# Tuning a nanobody against a LuxR family regulator

The target is a bacterial LuxR family transcriptional regulator, or possibly one domain of it. The site spans several strands, their neighbouring loops and part of a helix, mixing charged side chains with hydrophobic ones.

Target sequence: MSSNDSPPQQGGRSRRSELKQAYKEKPPPMGVFAVRNLASGKVLVGSSLNLPGALNRIRFELTTGIHRLYPALQEDWARHGADHFSFETLDVLAPPEEPGVDPKEELRVLEALWLERLRPYGEAGYNAAPPG

Starting nanobody, 123 residues: DVQLVESGGGLVQPGGSLRLSCAASGFTFGIDSMSWFRQAPGKEREFIGAIYVTVGSTYYADSEKGRFTISRDNSKNTLYLQMNSLRPEDTAVYYCAAATRVGPLKTEWFDYWGQGTLVTVSS

The predicted pose of the binder on its target:
Amino acid sequence: MSSNDSPPQQGGRSRRSELKQAYKEKPPPMGVFAVRNLASGKVLVGSSLNLPGALNRIRFELTTGIHRLYPALQEDWARHGADHFSFETLDVLAPPEEPGVDPKEELRVLEALWLERLRPYGEAGYNAAPPG
Amino acid sequence: DVQLVESGGGLVQPGGSLRLSCAASGFTFGIDSMSWFRQAPGKEREFIGAIYVTVGSTYYADSEKGRFTISRDNSKNTLYLQMNSLRPEDTAVYYCAAATRVGPLKTEWFDYWGQGTLVTVSS
């Protein structure tokens, strides 16, 4: 029915340790995403430790008219409608092989590489240009 | 080494159909979009349509909606342009282009171009 779109969360009991182990081995993907205006090619680039969650949140905000961080994207979304846009995964960050590596820092570096490659500013996109 | 090679051009009668191909090689990462353009004699290069590679979404120039279809075979790195109901005005050199950066669907934003394939629509 309407409330069961994802698997239920499981508690921390020992019988559930096997399910927790399975979830630990397949965490939600993290990485860099884009939201693209199909007519203009303009993109918004972002990153998240939880790509599906971030994309769902942005889609919800744009659909309900409450997206404040990138007002030009909200404006174009409202003018053209959801079918005019695509949600794309640009890159998936693999979990670090080395212990002690901070995935947030690796994600920031990866996002910076994509921002430099795509330069989603002005005619190319919705990101605010960096100062200087 | 990046290359785009168009094929499938030729002579076709008005009302006919033609399918162009664009074989891409040397691309591994970084393709954002692939596009078809055309250039009639004495005219500027004209955008026909594009496919955004990651999702497969397509976008067409308003003048070409309904007659032309763009598709891509991911397993062969090949872009196609299916052209139906051809008219003499469709006579042009057809170019395949690829962009590795996001930008407007204009000639100056595409990094890689094929050599073109001639389509002649005539009785």

At the start, the binder's Asp32, in the CDR1 loop, forms a salt bridge with target Arg36. In CDR2, Tyr52, Ser57 and Tyr59 gather around target Leu38 while Val55 meets Glu88. In CDR3, Val102 rests against target Lys42, Val43 and Leu118.

Every structure and binding outcome here is a computed prediction, not a measurement. Each trial mutates the running best, and its mutations are kept only if they improve on it.

1. Is Val55Trp in CDR2 predicted to strengthen or weaken binding? Neither: predicted binding stays about the same. Tryptophan keeps valine's contact with target Glu88 and also reaches Leu90, but covering more surface brings no clear gain, so valine stays.

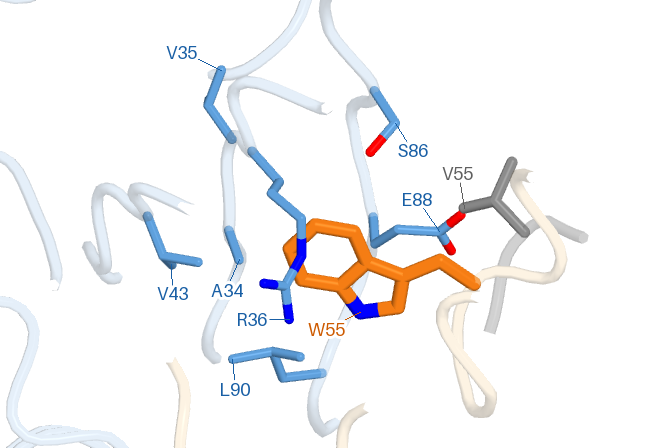
Val55Trp near target Glu88 and Leu90, with the old side chain in gray, the new one in orange and target residues in blue. These views use one predicted model apiece and draw its polar contacts as dashes; the discussion ignores those that don't recur across predictions.

2. Is Arg101Pro in CDR3 enhancing, neutral or detrimental for predicted affinity? Detrimental. The arginine has no stable target contact, yet the proline variant cannot be placed reliably. Lost side-chain contacts do not explain this, though proline's restricted backbone may distort the loop.

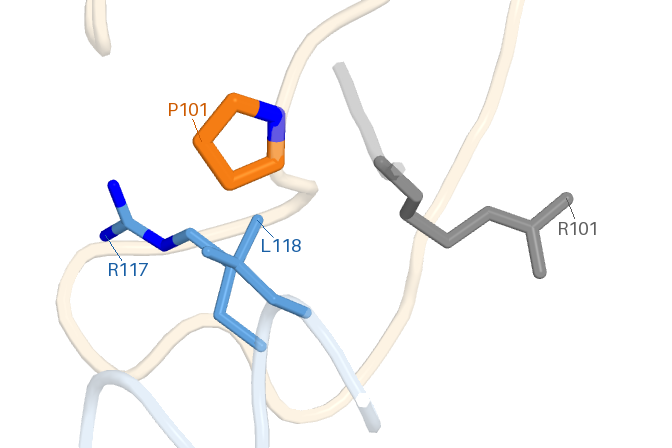
Arg101Pro laid onto the earlier design's pose, near target Arg117 and Leu118.

3. What does Val102Ala in CDR3 do to the modelled interaction? It tightens it greatly. Alanine gives up valine's packing against target Lys42 and Val43 in this model, but stays against Leu118 and forms a backbone-to-backbone hydrogen bond with it. Binder Pro104 and Trp109 also gain contact with target Glu123. The smaller side chain probably lets the loop settle closer, and this variant becomes the running best.

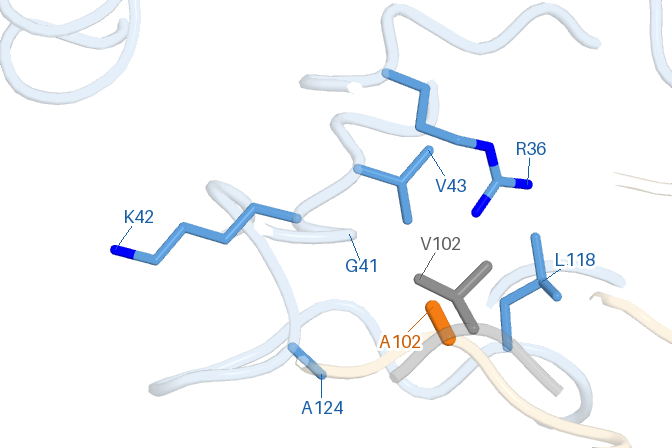
Val102Ala beside target Lys42, Val43 and Leu118.

4. Should we expect Tyr52Leu in CDR2 to boost binding? No, expect a steep decline. Tyrosine lies against target Arg36, Leu38 and Gly41 and hydrogen-bonds to the Leu38 backbone. The leucine variant has no dependable pose, plausibly because it lacks both the broad ring and the hydroxyl.

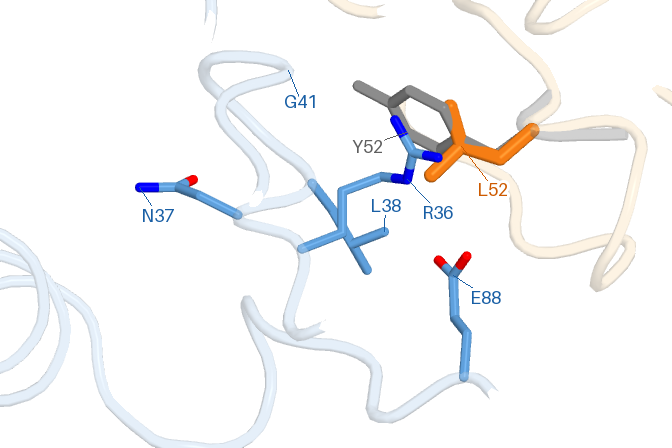
Tyr52Leu overlaid on the earlier pose, with target Arg36, Leu38 and Gly41.

5. Are Thr100Tyr, Gly103Ser and Leu105Phe together predicted to strengthen or weaken binding? To weaken it sharply. The original CDR3 residues only graze the target, Thr100 at Arg117 and the other two around the Ser40 loop. All three replacements add bulk, and no convincing pose emerges. Crowding is possible, but no single mutation can be blamed.

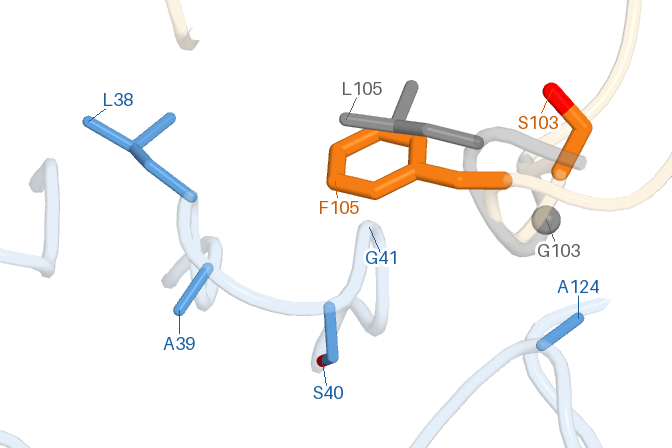
Leu105Phe and Gly103Ser by target Leu38, Ser40 and Gly41.

6. How does Val55Ser in CDR2 rate for predicted affinity: enhancing, neutral or detrimental? Enhancing. Valine merely leans on target Glu88, whereas serine keeps that contact and adds a hydrogen bond. A hydroxyl seems to suit this carboxylate better than the largely nonpolar surface of valine or tryptophan. Ser55 joins Ala102 in the running best.

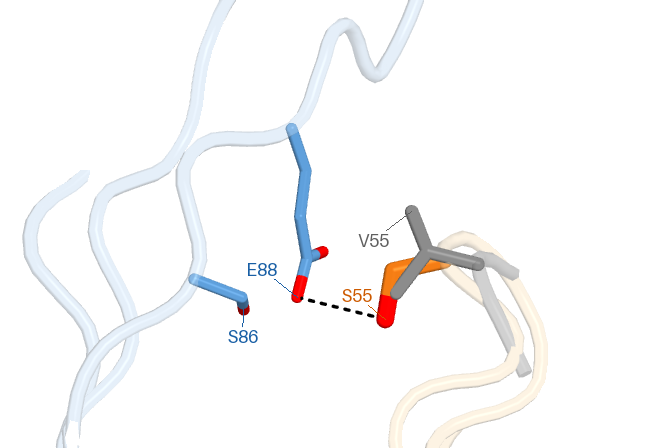
Val55Ser next to target Ser86 and Glu88.

7. What does Ala102Leu do to the predicted interaction? It loosens it severely. In the running best, alanine touches target Val43 and Leu118 and retains its backbone bond to Leu118. Leucine reaches further, to Pro120 and Ala124, but that bond disappears, as does binder Pro104's contact with target Glu123. The extra bulk probably props CDR3 away from the surface.

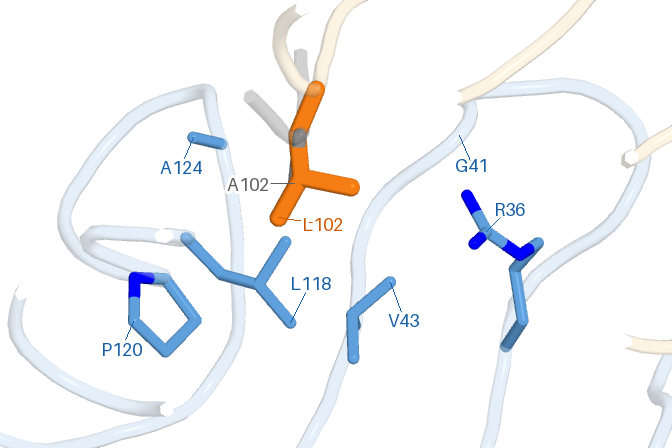
Ala102Leu among target Val43, Leu118, Pro120 and Ala124.

8. Is a boost likely from combining Ser57Tyr, Ala102Leu and Pro104Asn? No, predicted binding falls a long way. The original residues contact target Leu38, the Val43 and Leu118 patch, and Glu123, respectively, while the variant's placement is uncertain. Ala102Leu is damaging alone and may be enough to explain this, so we learn little about the other two.

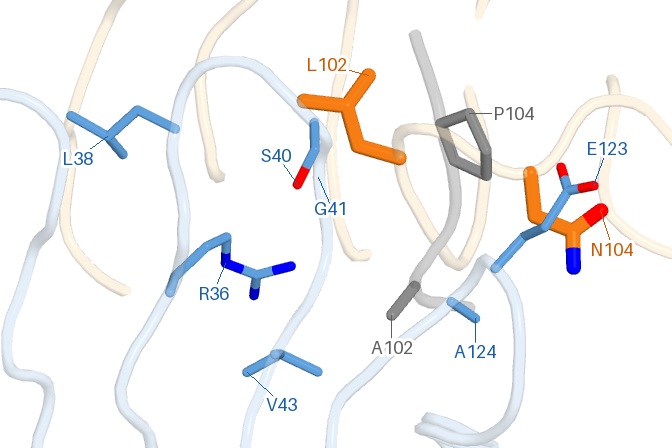
Ala102Leu and Pro104Asn superimposed on the earlier pose, near target Val43, Glu123 and Ala124.

9. Do Gly30Lys, Ser57Met and Gly103Asp, one in each CDR, strengthen or weaken predicted binding? They weaken it greatly. Binder Gly30 brushes target Arg117, Ser57 rests on Leu38, and Gly103 skims Ser40, Gly41 and Ala124. The variant yields no trustworthy pose. Replacing glycines may cost room or backbone freedom, though the three effects cannot be separated.

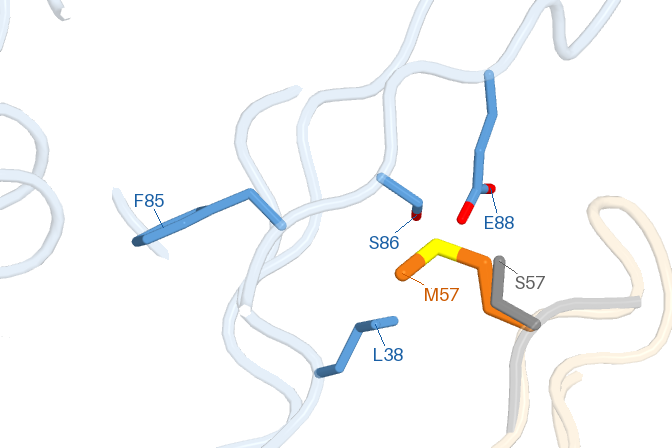
Ser57Met laid onto the earlier pose, beside target Leu38, Ser86 and Glu88.

10. Is the combination of Gly30Ser, Leu105Tyr and Phe110Tyr enhancing, neutral or detrimental? Enhancing, by prediction. In CDR1, a glancing contact gives way to backbone hydrogen bonds from Ser30 and Phe29 to target Arg117. In CDR3, where leucine hardly met the target, Tyr105 lies against Leu38 and Gly41 and bonds to the Leu38 backbone. Binder Gly103 also gains a backbone bond with target Gly41.

There is a trade: binder Tyr52 loses its own Leu38 bond and Gly41 contact, so Tyr105 appears to take over part of its job. Position 110 makes no lasting contact before or after. The credit belongs to the set, and all three mutations enter the running best.

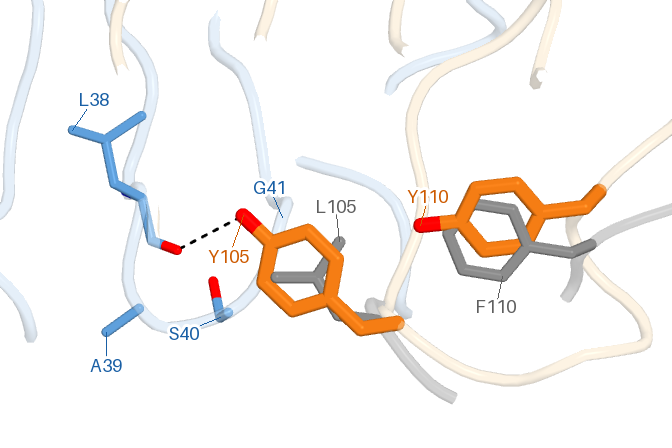
Leu105Tyr and Phe110Tyr, with target Leu38, Ala39, Ser40 and Gly41.

11. What happens to the modelled interaction with Ala102Val, which restores the starting residue? It loosens. Alanine now sits against target Val43 and Ala124. Valine adds packing with Leu118 and Pro120 and keeps the Leu118 backbone bond, but neighbouring binder Gly103 loses its bond to target Gly41. Again, extra bulk seems to cost a close backbone fit.

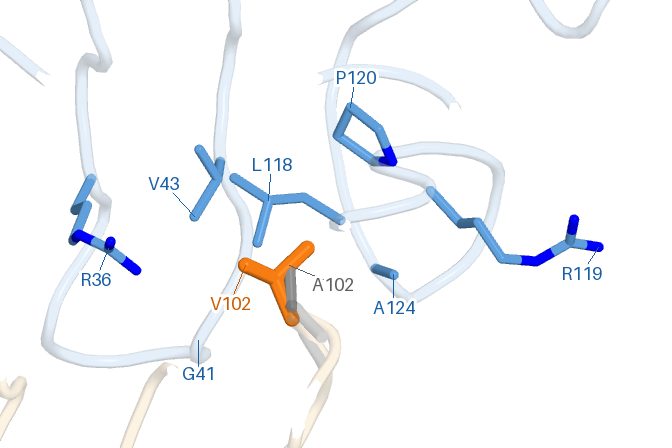
Ala102Val among target Gly41, Val43, Leu118 and Pro120.

12. Should we expect Ile31Gln in CDR1 to improve binding? No, expect a large drop. Isoleucine only brushes target Arg117, and glutamine finds no regular partner. Yet two hydrogen bonds vanish elsewhere, from binder Phe29 to target Arg117 and from binder Gly103 to target Gly41. The hydrophobic isoleucine may help hold the binding loops in shape.

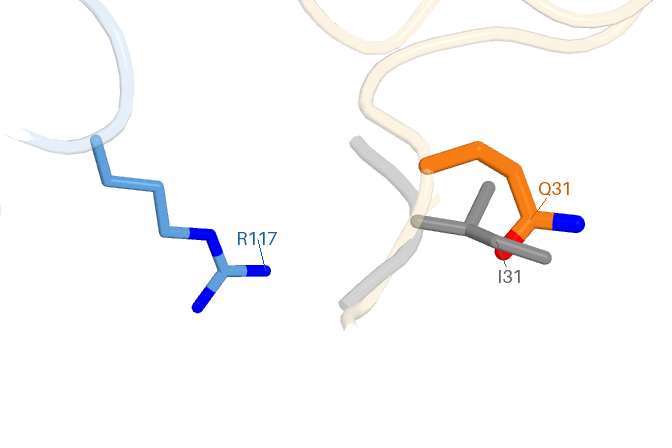
Ile31Gln near target Arg117.

13. Is Ser57Lys in CDR2 predicted to strengthen or weaken binding? Neither, as it comes out about level. Lysine preserves serine's contact with target Leu38 and extends to Ser86. There seems to be room for a long, flexible side chain but no reward for it, so serine stays.

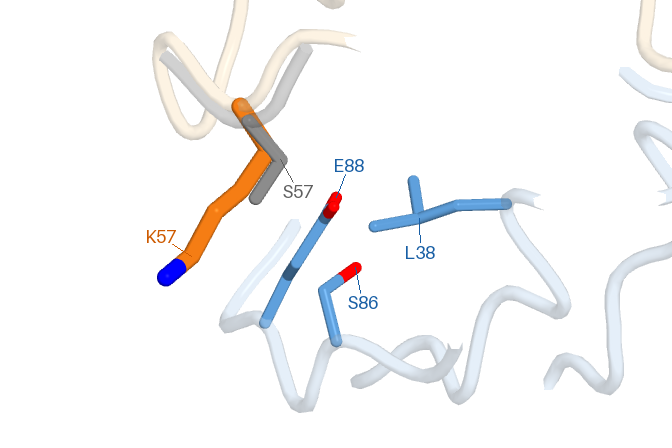
Ser57Lys beside target Leu38, Ser86 and Glu88.

14. Are Asp32Arg, Thr54Arg and Arg101Thr together enhancing, neutral or detrimental for predicted affinity? Strongly detrimental. Binder Asp32 pairs with target Arg36, Thr54 grazes the Glu88 strand, and Arg101 now touches Leu118 and the like-charged Arg119. The variant has no reliable pose. Turning the Arg36 salt bridge into a repulsion is a plausible cause, though that mutation is not tested alone.

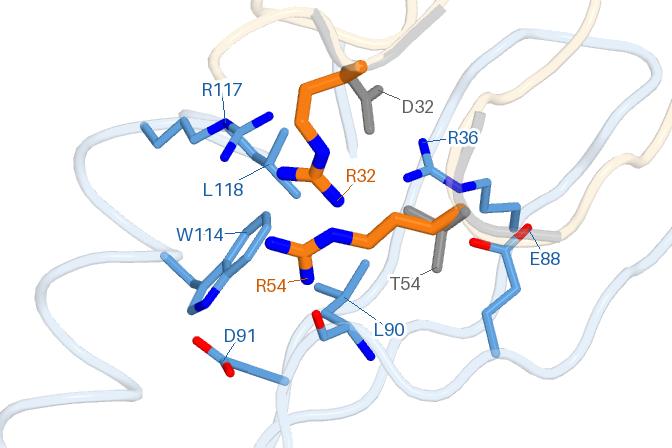
Thr54Arg and Asp32Arg overlaid on the earlier pose, with target Arg36, Glu88, Leu90 and Leu118.

15. What does Trp109Tyr in CDR3 do to the interaction? Nothing notable: predicted binding holds. Tryptophan lies against target Glu123 and Ala124. Tyrosine drops the Ala124 contact but hydrogen-bonds to Glu123, which also gains a salt bridge with binder Lys106. The polar gains may simply offset the lost packing, and tryptophan stays.

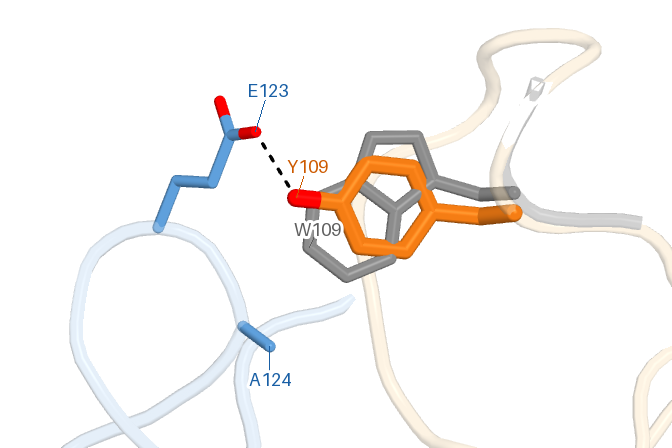
Trp109Tyr next to target Glu123 and Ala124.

16. Should Tyr59Phe, Ala102Ser and Pro104Thr be expected to boost binding? No, a major decline is predicted. Binder Tyr59 contacts target Leu38, Ala39 and His84, Ala102 fits against Val43 and Ala124, and Pro104 meets Glu123. The variant cannot be positioned with confidence. A hydroxyl in a nonpolar spot or the loss of proline's rigidity could hurt, but the cause remains unresolved.

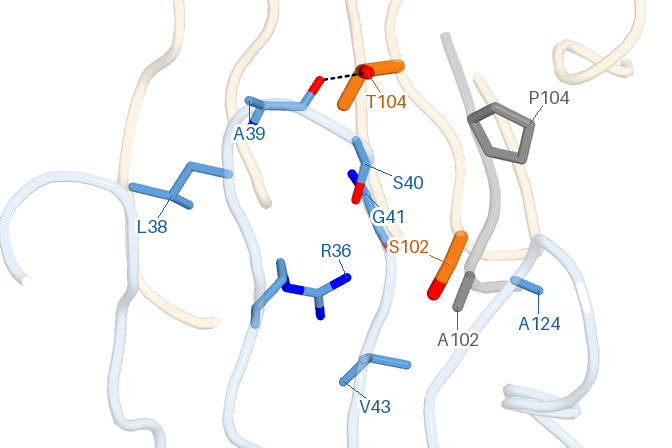
Ala102Ser and Pro104Thr near target Gly41, Val43 and Ala124.

The best design overall comes from trial 10 and carries Gly30Ser, Val55Ser, Val102Ala, Leu105Tyr and Phe110Tyr. Its interface is confidently modelled, and it is predicted to bind far better than the start.

Final sequence: DVQLVESGGGLVQPGGSLRLSCAASGFTFSIDSMSWFRQAPGKEREFIGAIYVTSGSTYYADSEKGRFTISRDNSKNTLYLQMNSLRPEDTAVYYCAAATRAGPYKTEWYDYWGQGTLVTVSS

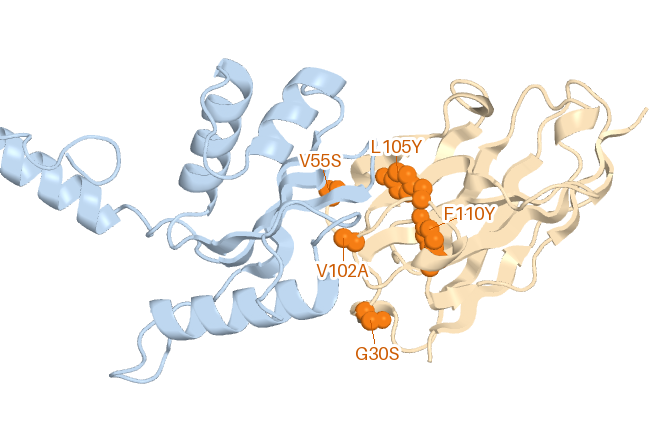
The final complex, with the target in pale blue, the binder in pale orange and side chains that differ from the start as orange spheres.

So what does this target want? The predictions favor a CDR3 that lies close enough to bond backbone to backbone, with a small alanine at binder position 102 meeting target Leu118 and Gly103 meeting Gly41. They also favor a small hydrogen-bond donor at binder position 55, facing target Glu88.

The preferred model surrounds target Leu38 with binder tyrosines 52, 59 and 105, pairs the acidic Asp32 with target Arg36, and offers the CDR1 backbone to target Arg117. Binder Pro104 and an aromatic residue at 109, either tryptophan or tyrosine, cover target Glu123. Position 57 accepts serine or lysine.

On the binder, the predictions argue against valine or leucine at 102, leucine at 52, proline at 101 and glutamine at 31. Reversing the charge at 32 or replacing Gly103 or Pro104 also looks risky, though that evidence comes only from combined mutations. At this site, extra side-chain contact alone appears to matter less than a close fit with well-placed hydrogen bonds.